Mutating a minibinder against a Pseudomonas hydrolase

The binder covers a patch on a hydrolase from an unclassified Pseudomonas, where hydrophobic side chains and exposed loop backbone lie among charged residues. The starting design, an 84-residue minibinder, meets this surface mainly through its third helix, with further contacts from the second helix and the following loop.

Target sequence: MRQVLLINQVQSTFEPPEWLVDGVRALSAQILTFGALTLHDEAHTPFQQQAGWHPAASDHCMHEADRVFIKHGYGLGREALDCLRELHPERVLVCGVGADSGLLAVGFSLFDAGLTPTLVTDLTIGSWLDRSGHTGMALWAEHLQRVTTRAEVLASLQVAG

Starting binder: SEYSALLPNFSEEDVEFLVEYFEYLGEEKGVELDDEDIARLLRIFNFYPDYLDASLSEEERKRILRSVAEIIFSYFVRQRRARQ

Here is the predicted structure of the unmutated complex.
């Protein structure tokens, strides 16, 4: 079974709690891992003009990754989707920050690319609207269907030969 | 070669290219690789049974092989470091 992990926006801009940082670090040690790092570029995505706020222009993933995708908006760009498609994963495990915002948009981007996005619900939090992530998880389950837990992922790795 | 058996869906030429590229990455990153390390890298790579579209040009095929090899190499190094 071939699966990869994509950790979205676990970076200081979004103030992830220590349990989330520790949890994604622990899971990433077991799986080929990507980071999605949101950086401000007003010329690419005019956050300040549209929303009166913008992410940091400089930041870093608070976890290891085998490749980092820089994004300036909510969803994944073509370069990131092409890279992931070239790996031909059976599914893309997704976790991190913004279940009702950027993470959801990443989920739709992956779905539209045929990459079978699967949310790791106990390594996920929401935007500032609902940090618990329950709003975003409900939207994910409704539209993208596939959810899992950290324990189920680890169990699936033990069966893989 | 012995390595070709680890990647049955790939041509001998592709397997040789991958071995040479992993050796190159080892030199570039200062990571010593023995024959068992190369075999482990190829076993990770073998998760792509229908990897390459027959319509791809030689240049596109090699670009994809390098891209995937770099990601697998990064993962291999992380895994080896974690065991030490």
């Amino acid at each position: 079974m071939r699966q990869v992990l994509l950790i979205n926006q676990v970076q200081s801009t979004f103030e992830p709690p220590e349990w989330l940082v520790d949890g994604v670090r622990a899971l990433s040690a077991q799986i080929l891992t990507f980071g999605a790092l949101t950086l401000h570029d007003e010329a690419h995505t005019p956050f300040q003009q549209q929303a009166g706020w913008h992410p940091a222009a400089s930041d870093h993933c608070m976890h290891e990754a085998d490749r980092v995708f820089i994004k300036h908006g909510y969803g994944l760009g073509r370069e990131a989707l092409d890279c992931l498609r070239e790996l031909h994963p059976e599914r893309v495990l997704v976790c991190g920050v913004g279940a009702d915002s950027g993470l959801l948009a990443v989920g739709f981007s992956l779905f539209d690319a045929g990459l079978t996005p699967t949310l790791v619900t106990d390594l996920t939090i929401g935007s500032w609207l609902d940090r618990s992530g329950h709003t975003g998880m409900a939207l994910w389950a409704e539209h993208l269907q596939r959810v899992t837990t950290r324990a189920e992922v680890l169990a699936s790795l033990q069966v893989a030969g | 070669s012995e390595y070709s058996a680890l990647l049955p869906n790939f041509s001998e030429e592709d397997v040789e290219f991958l071995v040479e590229y992993f050796e190159y990455l080892g030199e570039e990153k200062g990571v010593e690789l023995d024959d068992e390390d190369i075999a482990r890298l190829l076993r990770i790579f073998n998760f792509y049974p229908d990897y390459l579209d027959a319509s791809l040009s030689e240049e596109e095929r090699k670009r994809i092989l390098r891209s995937v090899a770099e990601i697998i190499f990064s993962y291999f190094v992380r895994q080896r470091r974690a065991r030490q």

All structures and outcomes here are model predictions, untested by experiment. Each mutant is built on and compared with the baseline, the best design so far.

1. The first mutant changes Y to E at position 75 and Q to V at 79. Y75 packs against target I31 and L32 and hydrogen-bonds to target Q30 and D66, while Q79 grazes target A29. Predicted binding comes out far weaker, with no reliable pose. Glutamate probably suits neither the hydrophobic pair nor the acidic D66.

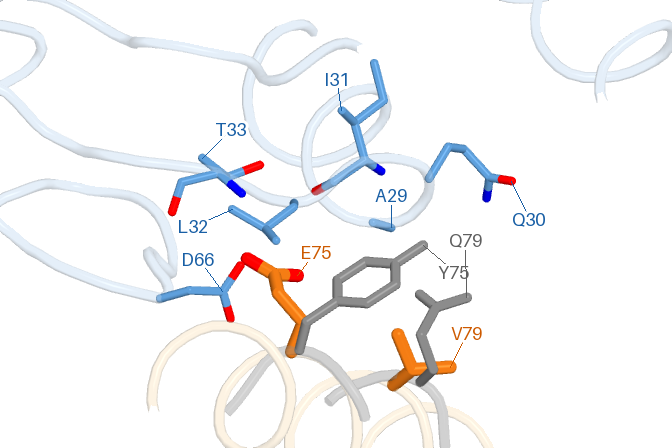
Y75E and Q79V overlaid on the baseline pose near target I31, L32 and D66, with old side chains gray, new ones orange and target residues blue. Throughout, dashed lines are the polar contacts of just the one model drawn; the text counts only contacts that most of the models share.

2. Here F becomes Y at position 47, S becomes N at 74 and Y becomes D at 75. F47 brushes target M1 and R2, and both S74 and Y75 hydrogen-bond to target D66. Computationally, this looks like a large downgrade, and the binder finds no convincing placement. Again an acid replaces the ring at 75, a plausible cause.

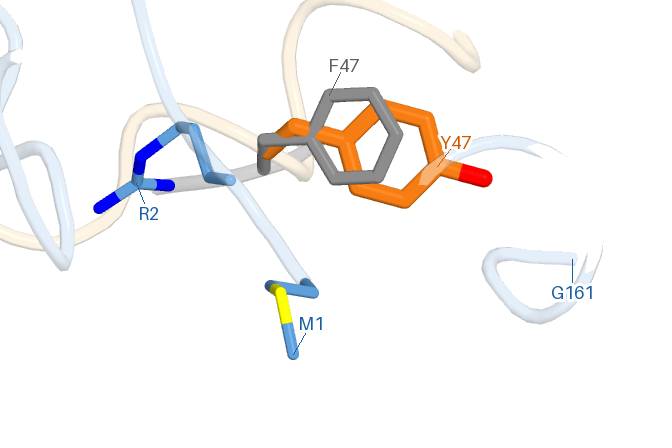
F47Y overlaid on the baseline pose beside target M1 and R2.

3. The mutations are F to M at position 47, Y to D at 48 and Y to N at 75. Besides the contacts of F47 and Y75, Y48 rests against target L87 and H88. Once these are in the sequence, expected affinity is far lower and the pose uncertain. Removing three aromatic rings probably leaves too little hydrophobic surface.

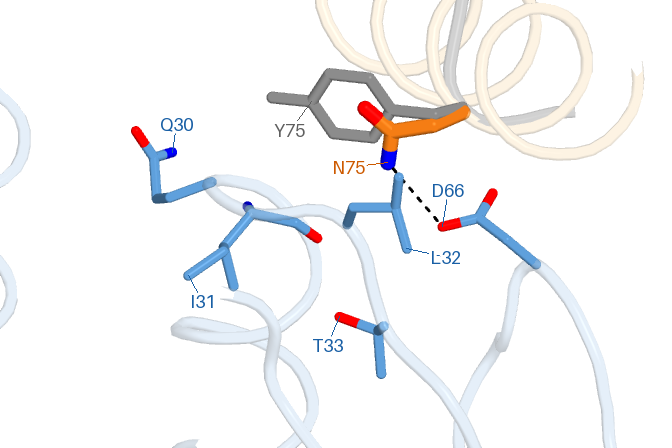
Y75N with target Q30, I31, L32 and D66.

4. This mutant takes Y to F at position 48, E to Q at 70 and R to E at 78. Y48 touches target L87 and H88, and E70 has no steady partner. R78 forms a salt bridge with target D66 and hydrogen-bonds to the target backbone at S28 and I31. Modelled affinity falls steeply, leaving no dependable pose. Charge reversal beside target E64 and D66 is the likeliest explanation.

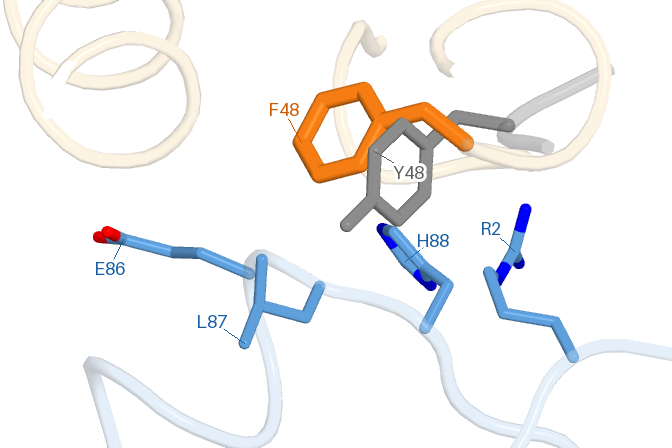
Y48F overlaid on the baseline pose near target R2, L87 and H88.

5. Next, D becomes R at position 50 and E becomes D at 70, where neither original residue has a lasting target contact. The pair likely wins on binding and becomes the baseline. R50 lies against target R2 despite their like charges, and D70 stays free. Binder Y48 gains packing on target L32 and a hydrogen bond to the target's Q3 backbone, which may explain more than the mutated residues do.

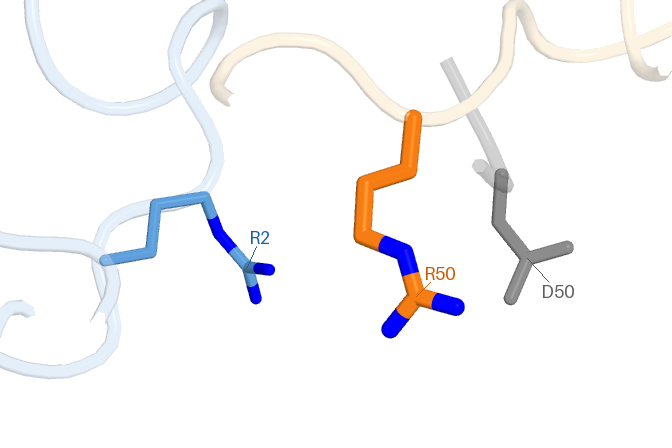
D50R beside target R2, with the old binder overlaid on the new pose.

6. The changes are E to D at position 13, P to F at 49 and Y to A at 75. E13 makes no steady contact, P49 skims target E86 to H88, and Y75 covers target I31 and L32. Given these mutations, the binder is predicted to bind far worse. F49 packs against target E86 and H88, but A75 keeps only the backbone hydrogen bond with target D66. Binder R63 also loses its salt bridge to target E86. Alanine probably cannot fill the tyrosine's space.

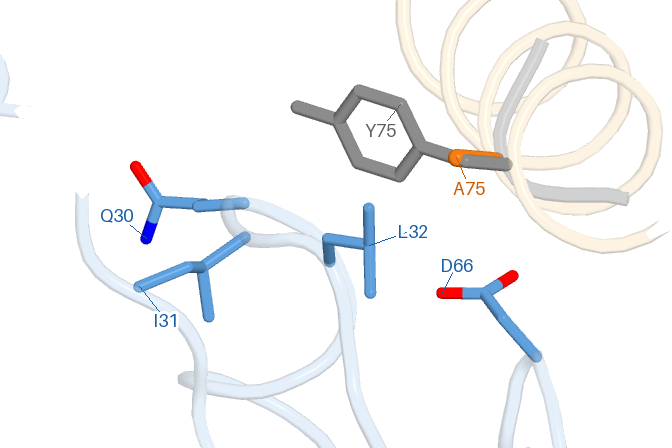
Y75A with target Q30, I31, L32 and D66.

7. This mutant has F to Y at position 47, R to P at 50 and Y to E at 51. F47 and R50 touch target R2, and Y51 touches target H88. Predicted binding comes out stronger, so all three are carried forward. Y47 hydrogen-bonds to the target backbone at M1 and R2, P50 barely reaches the target, and E51 adds a backbone hydrogen bond with target H88. The added hydroxyl and relief of charge repulsion may both help. Y47 also appeared in mutant 2, whose loss therefore probably arose elsewhere.

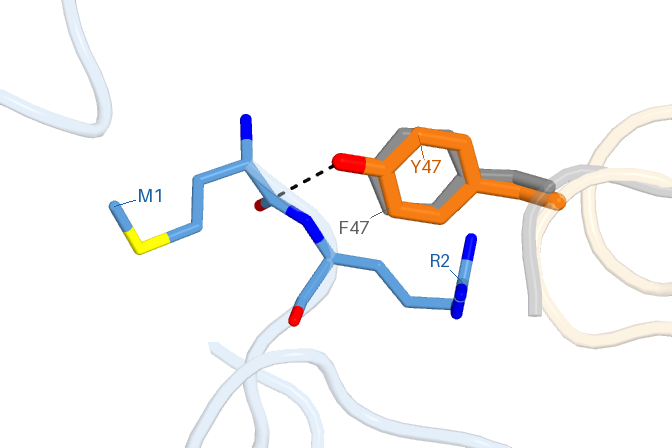
F47Y beside target M1 and R2.

8. Now S becomes Y at position 74 and Y becomes V at 75. Both original residues contact target D66, and Y75 also covers target I31 and L32. The calculation suggests a severe downgrade, with no trustworthy pose. A ring one position earlier seems no substitute, and may crowd the space serine occupied.

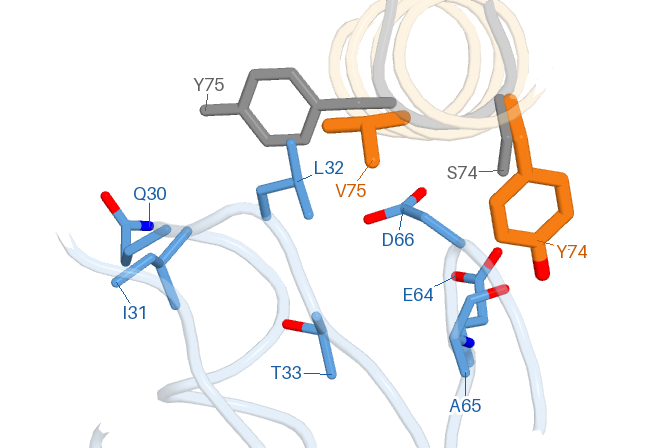
S74Y and Y75V overlaid on the baseline pose near target I31, L32 and D66.

9. The mutations are I to G at position 64 and R to H at 81. I64 packs against target E86, and R81 pairs with target E64. With both in place, expected affinity is lower. G64 hardly touches the target, H81 has no steady contact, and binder R63 loses its salt bridge. Glycine may also loosen the helix.

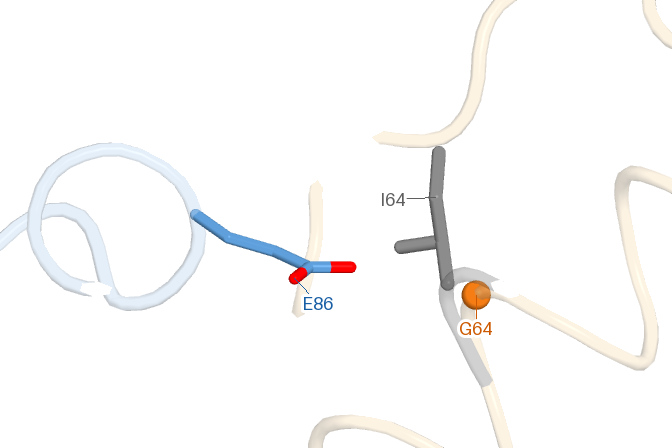
I64G beside target E86.

10. Here Y becomes M at position 47, V becomes K at 68 and R becomes V at 78. Y47 bonds to the target's first two residues, V68 rests on target L87, and R78 bridges to target D66. Modelled affinity drops sharply, and no clear pose emerges. Placing a charge against leucine and removing two hydrogen-bonding side chains could each contribute.

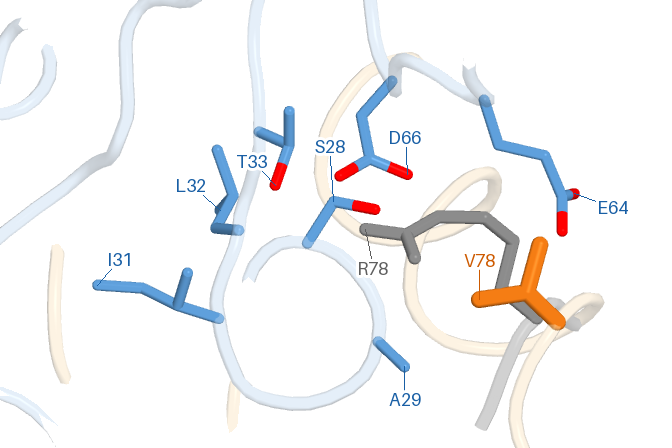
R78V overlaid on the baseline pose near target S28, I31, E64 and D66.

11. This mutant takes L to A at position 42, P to F at 49 and S to D at 67. L42 has no steady contact, P49 grazes target E86 and H88, and S67 grazes target R67 and E86. The set likely wins on binding and becomes the baseline. F49 packs on target L87, and D67 forms a salt bridge with target R67, although target E86 is close. Binder Y48 shifts to hydrogen-bond with the backbone of target L32, and binder I72 packs on that leucine. Better charge pairing and hydrophobic coverage probably share the credit.

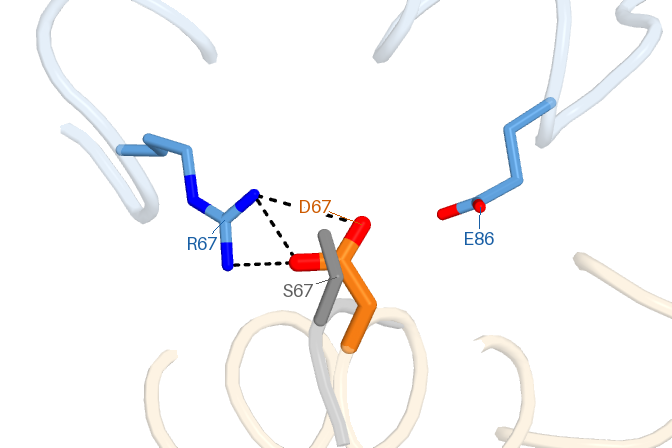
S67D with target R67 and E86.

12. The changes are Y to M at position 47, D to Q at 67 and R to F at 78. These residues hydrogen-bond to target M1, R67 and the S28 to T33 segment, respectively. So altered, the binder is expected to bind far worse. It takes a different pose, with M47 on target I31 and L32, F78 on target D82, C83 and E86, and Q67 free. The lost polar contacts probably helped fix its orientation.

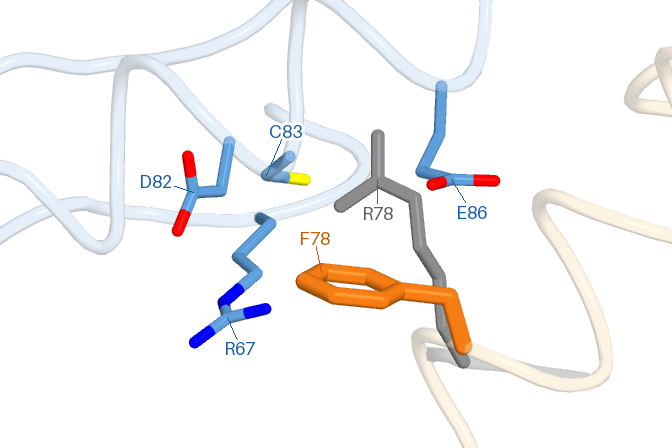
R78F near target D82, C83 and E86, with the old binder overlaid on the new pose.

13. Next come F to Y at position 49 and I to Y at 71. F49 touches target L87, and I71 sits against target L32, F34 and R67. Predicted binding comes out weaker. Y49 keeps its contact, while Y71 also reaches target C83 and L87 and hydrogen-bonds to target R67. Binder D67, however, loses its salt bridge, so the larger ring may displace a more useful interaction.

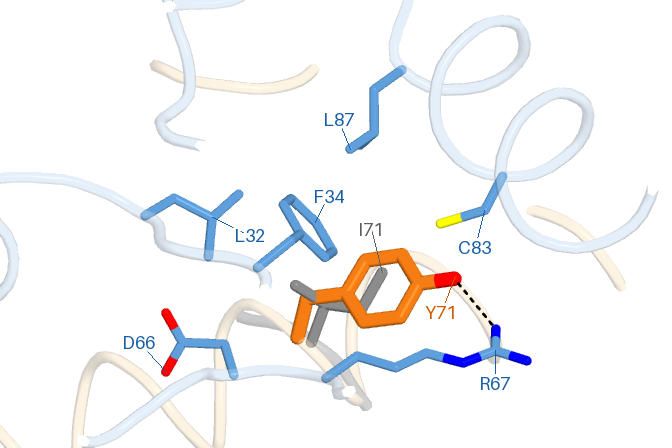
I71Y among target L32, F34, R67, C83 and L87.

14. This mutant has Y to H at position 48, I to L at 72 and R to K at 78. Y48 packs on target V4 and L32, I72 touches target L32, and R78 bonds to target S28, I31, T33 and D66. In the model, this looks like a downgrade. H48 and L72 touch only target L32, and K78 keeps the salt bridge and backbone bonds but misses target T33 and E64. These similar side chains seem to reproduce only part of the original fit.

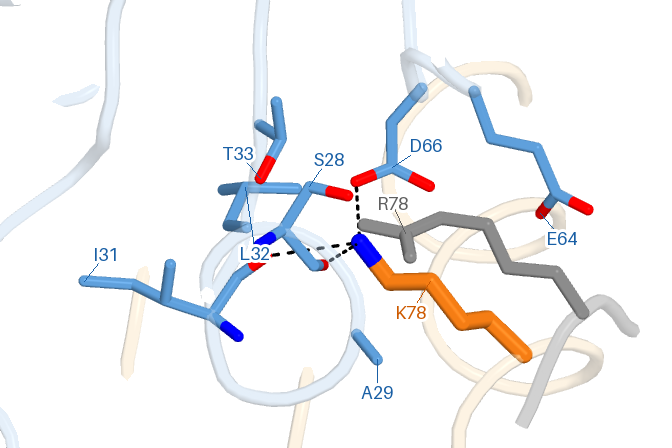
R78K with target S28, I31, T33, E64 and D66.

15. Here F becomes L at position 49, R becomes Q at 63 and D becomes F at 67. F49 packs on target L87, while R63 and D67 pair with target E86 and R67. Once these are introduced, computed affinity is far lower. L49 barely reaches the target, Q63 has no steady partner, and F67 lies on target R67, C83 and E86. That packing probably cannot repay the lost salt bridges.

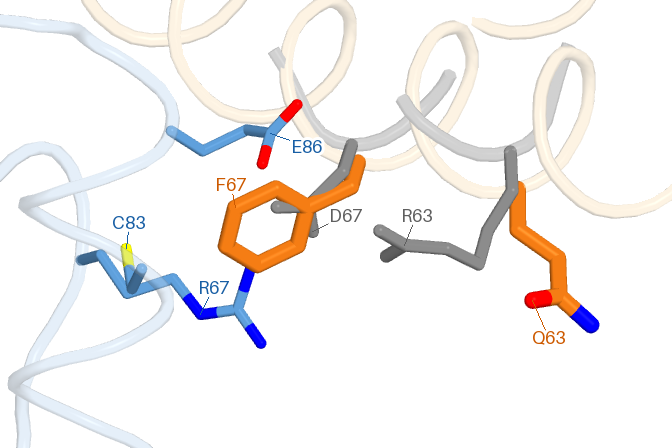
D67F and R63Q near target R67, C83 and E86.

16. The mutations are Y to D at position 48 and I to L at 72. Both original residues touch target L32, and Y48 also covers target V4. Predicted affinity falls greatly. L72 keeps its contact, but D48 leaves the hydrophobic pair for a salt bridge with target R2. Binder Y47 and Y75 also lose hydrogen bonds to the target backbone. The aromatic packing appears worth more than the new charge pair.

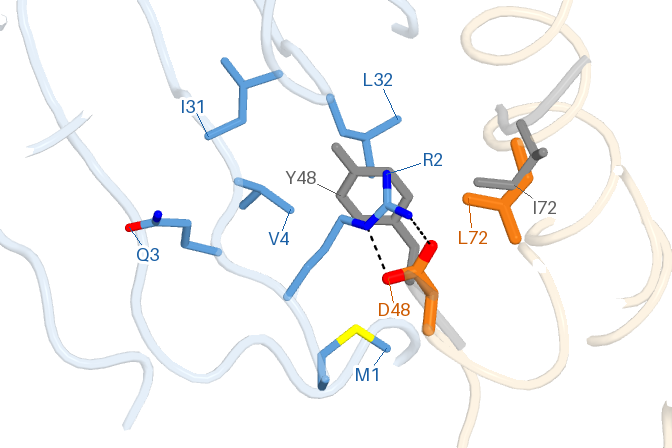
Y48D and I72L near target R2, V4 and L32.

The best design is mutant 11, predicted to bind far better than the start and modelled with a confident interface. It carries A42, Y47, F49, P50, E51, D67 and D70.

Final binder: SEYSALLPNFSEEDVEFLVEYFEYLGEEKGVELDDEDIARLARIFNYYFPELDASLSEEERKRILRDVADIIFSYFVRQRRARQ

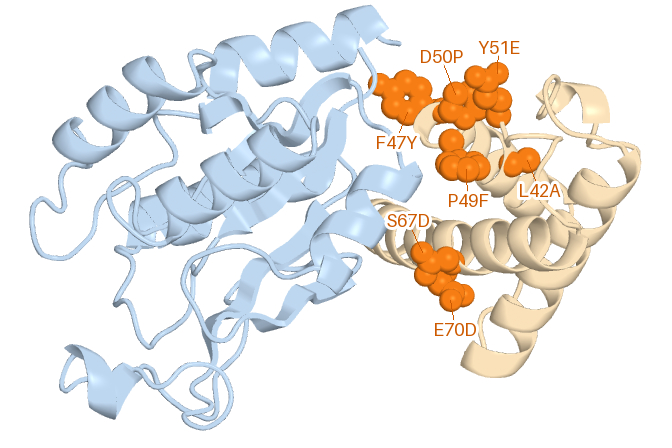
The final complex, with the target pale blue, the binder pale orange and side chains that differ from the start as orange spheres.

The predictions favor a hydrophobic center on target L32, covered by binder Y48, I71, I72 and Y75, with binder F49 and V68 on target L87. Tyrosine suits positions 47, 48 and 75, where it can both pack and hydrogen-bond to exposed target backbone. Around this center they favor complementary charges: binder R78 to target D66, binder R63 to target E86 and binder D67 to target R67.

Every mutant replacing binder Y48, Y75 or R78 is predicted to bind more weakly, although no mutation was tried alone. The models also argue against acids on the hydrophobic patch, glycine at binder position 64, and extra bulk at 71 that may disturb the neighboring salt bridge.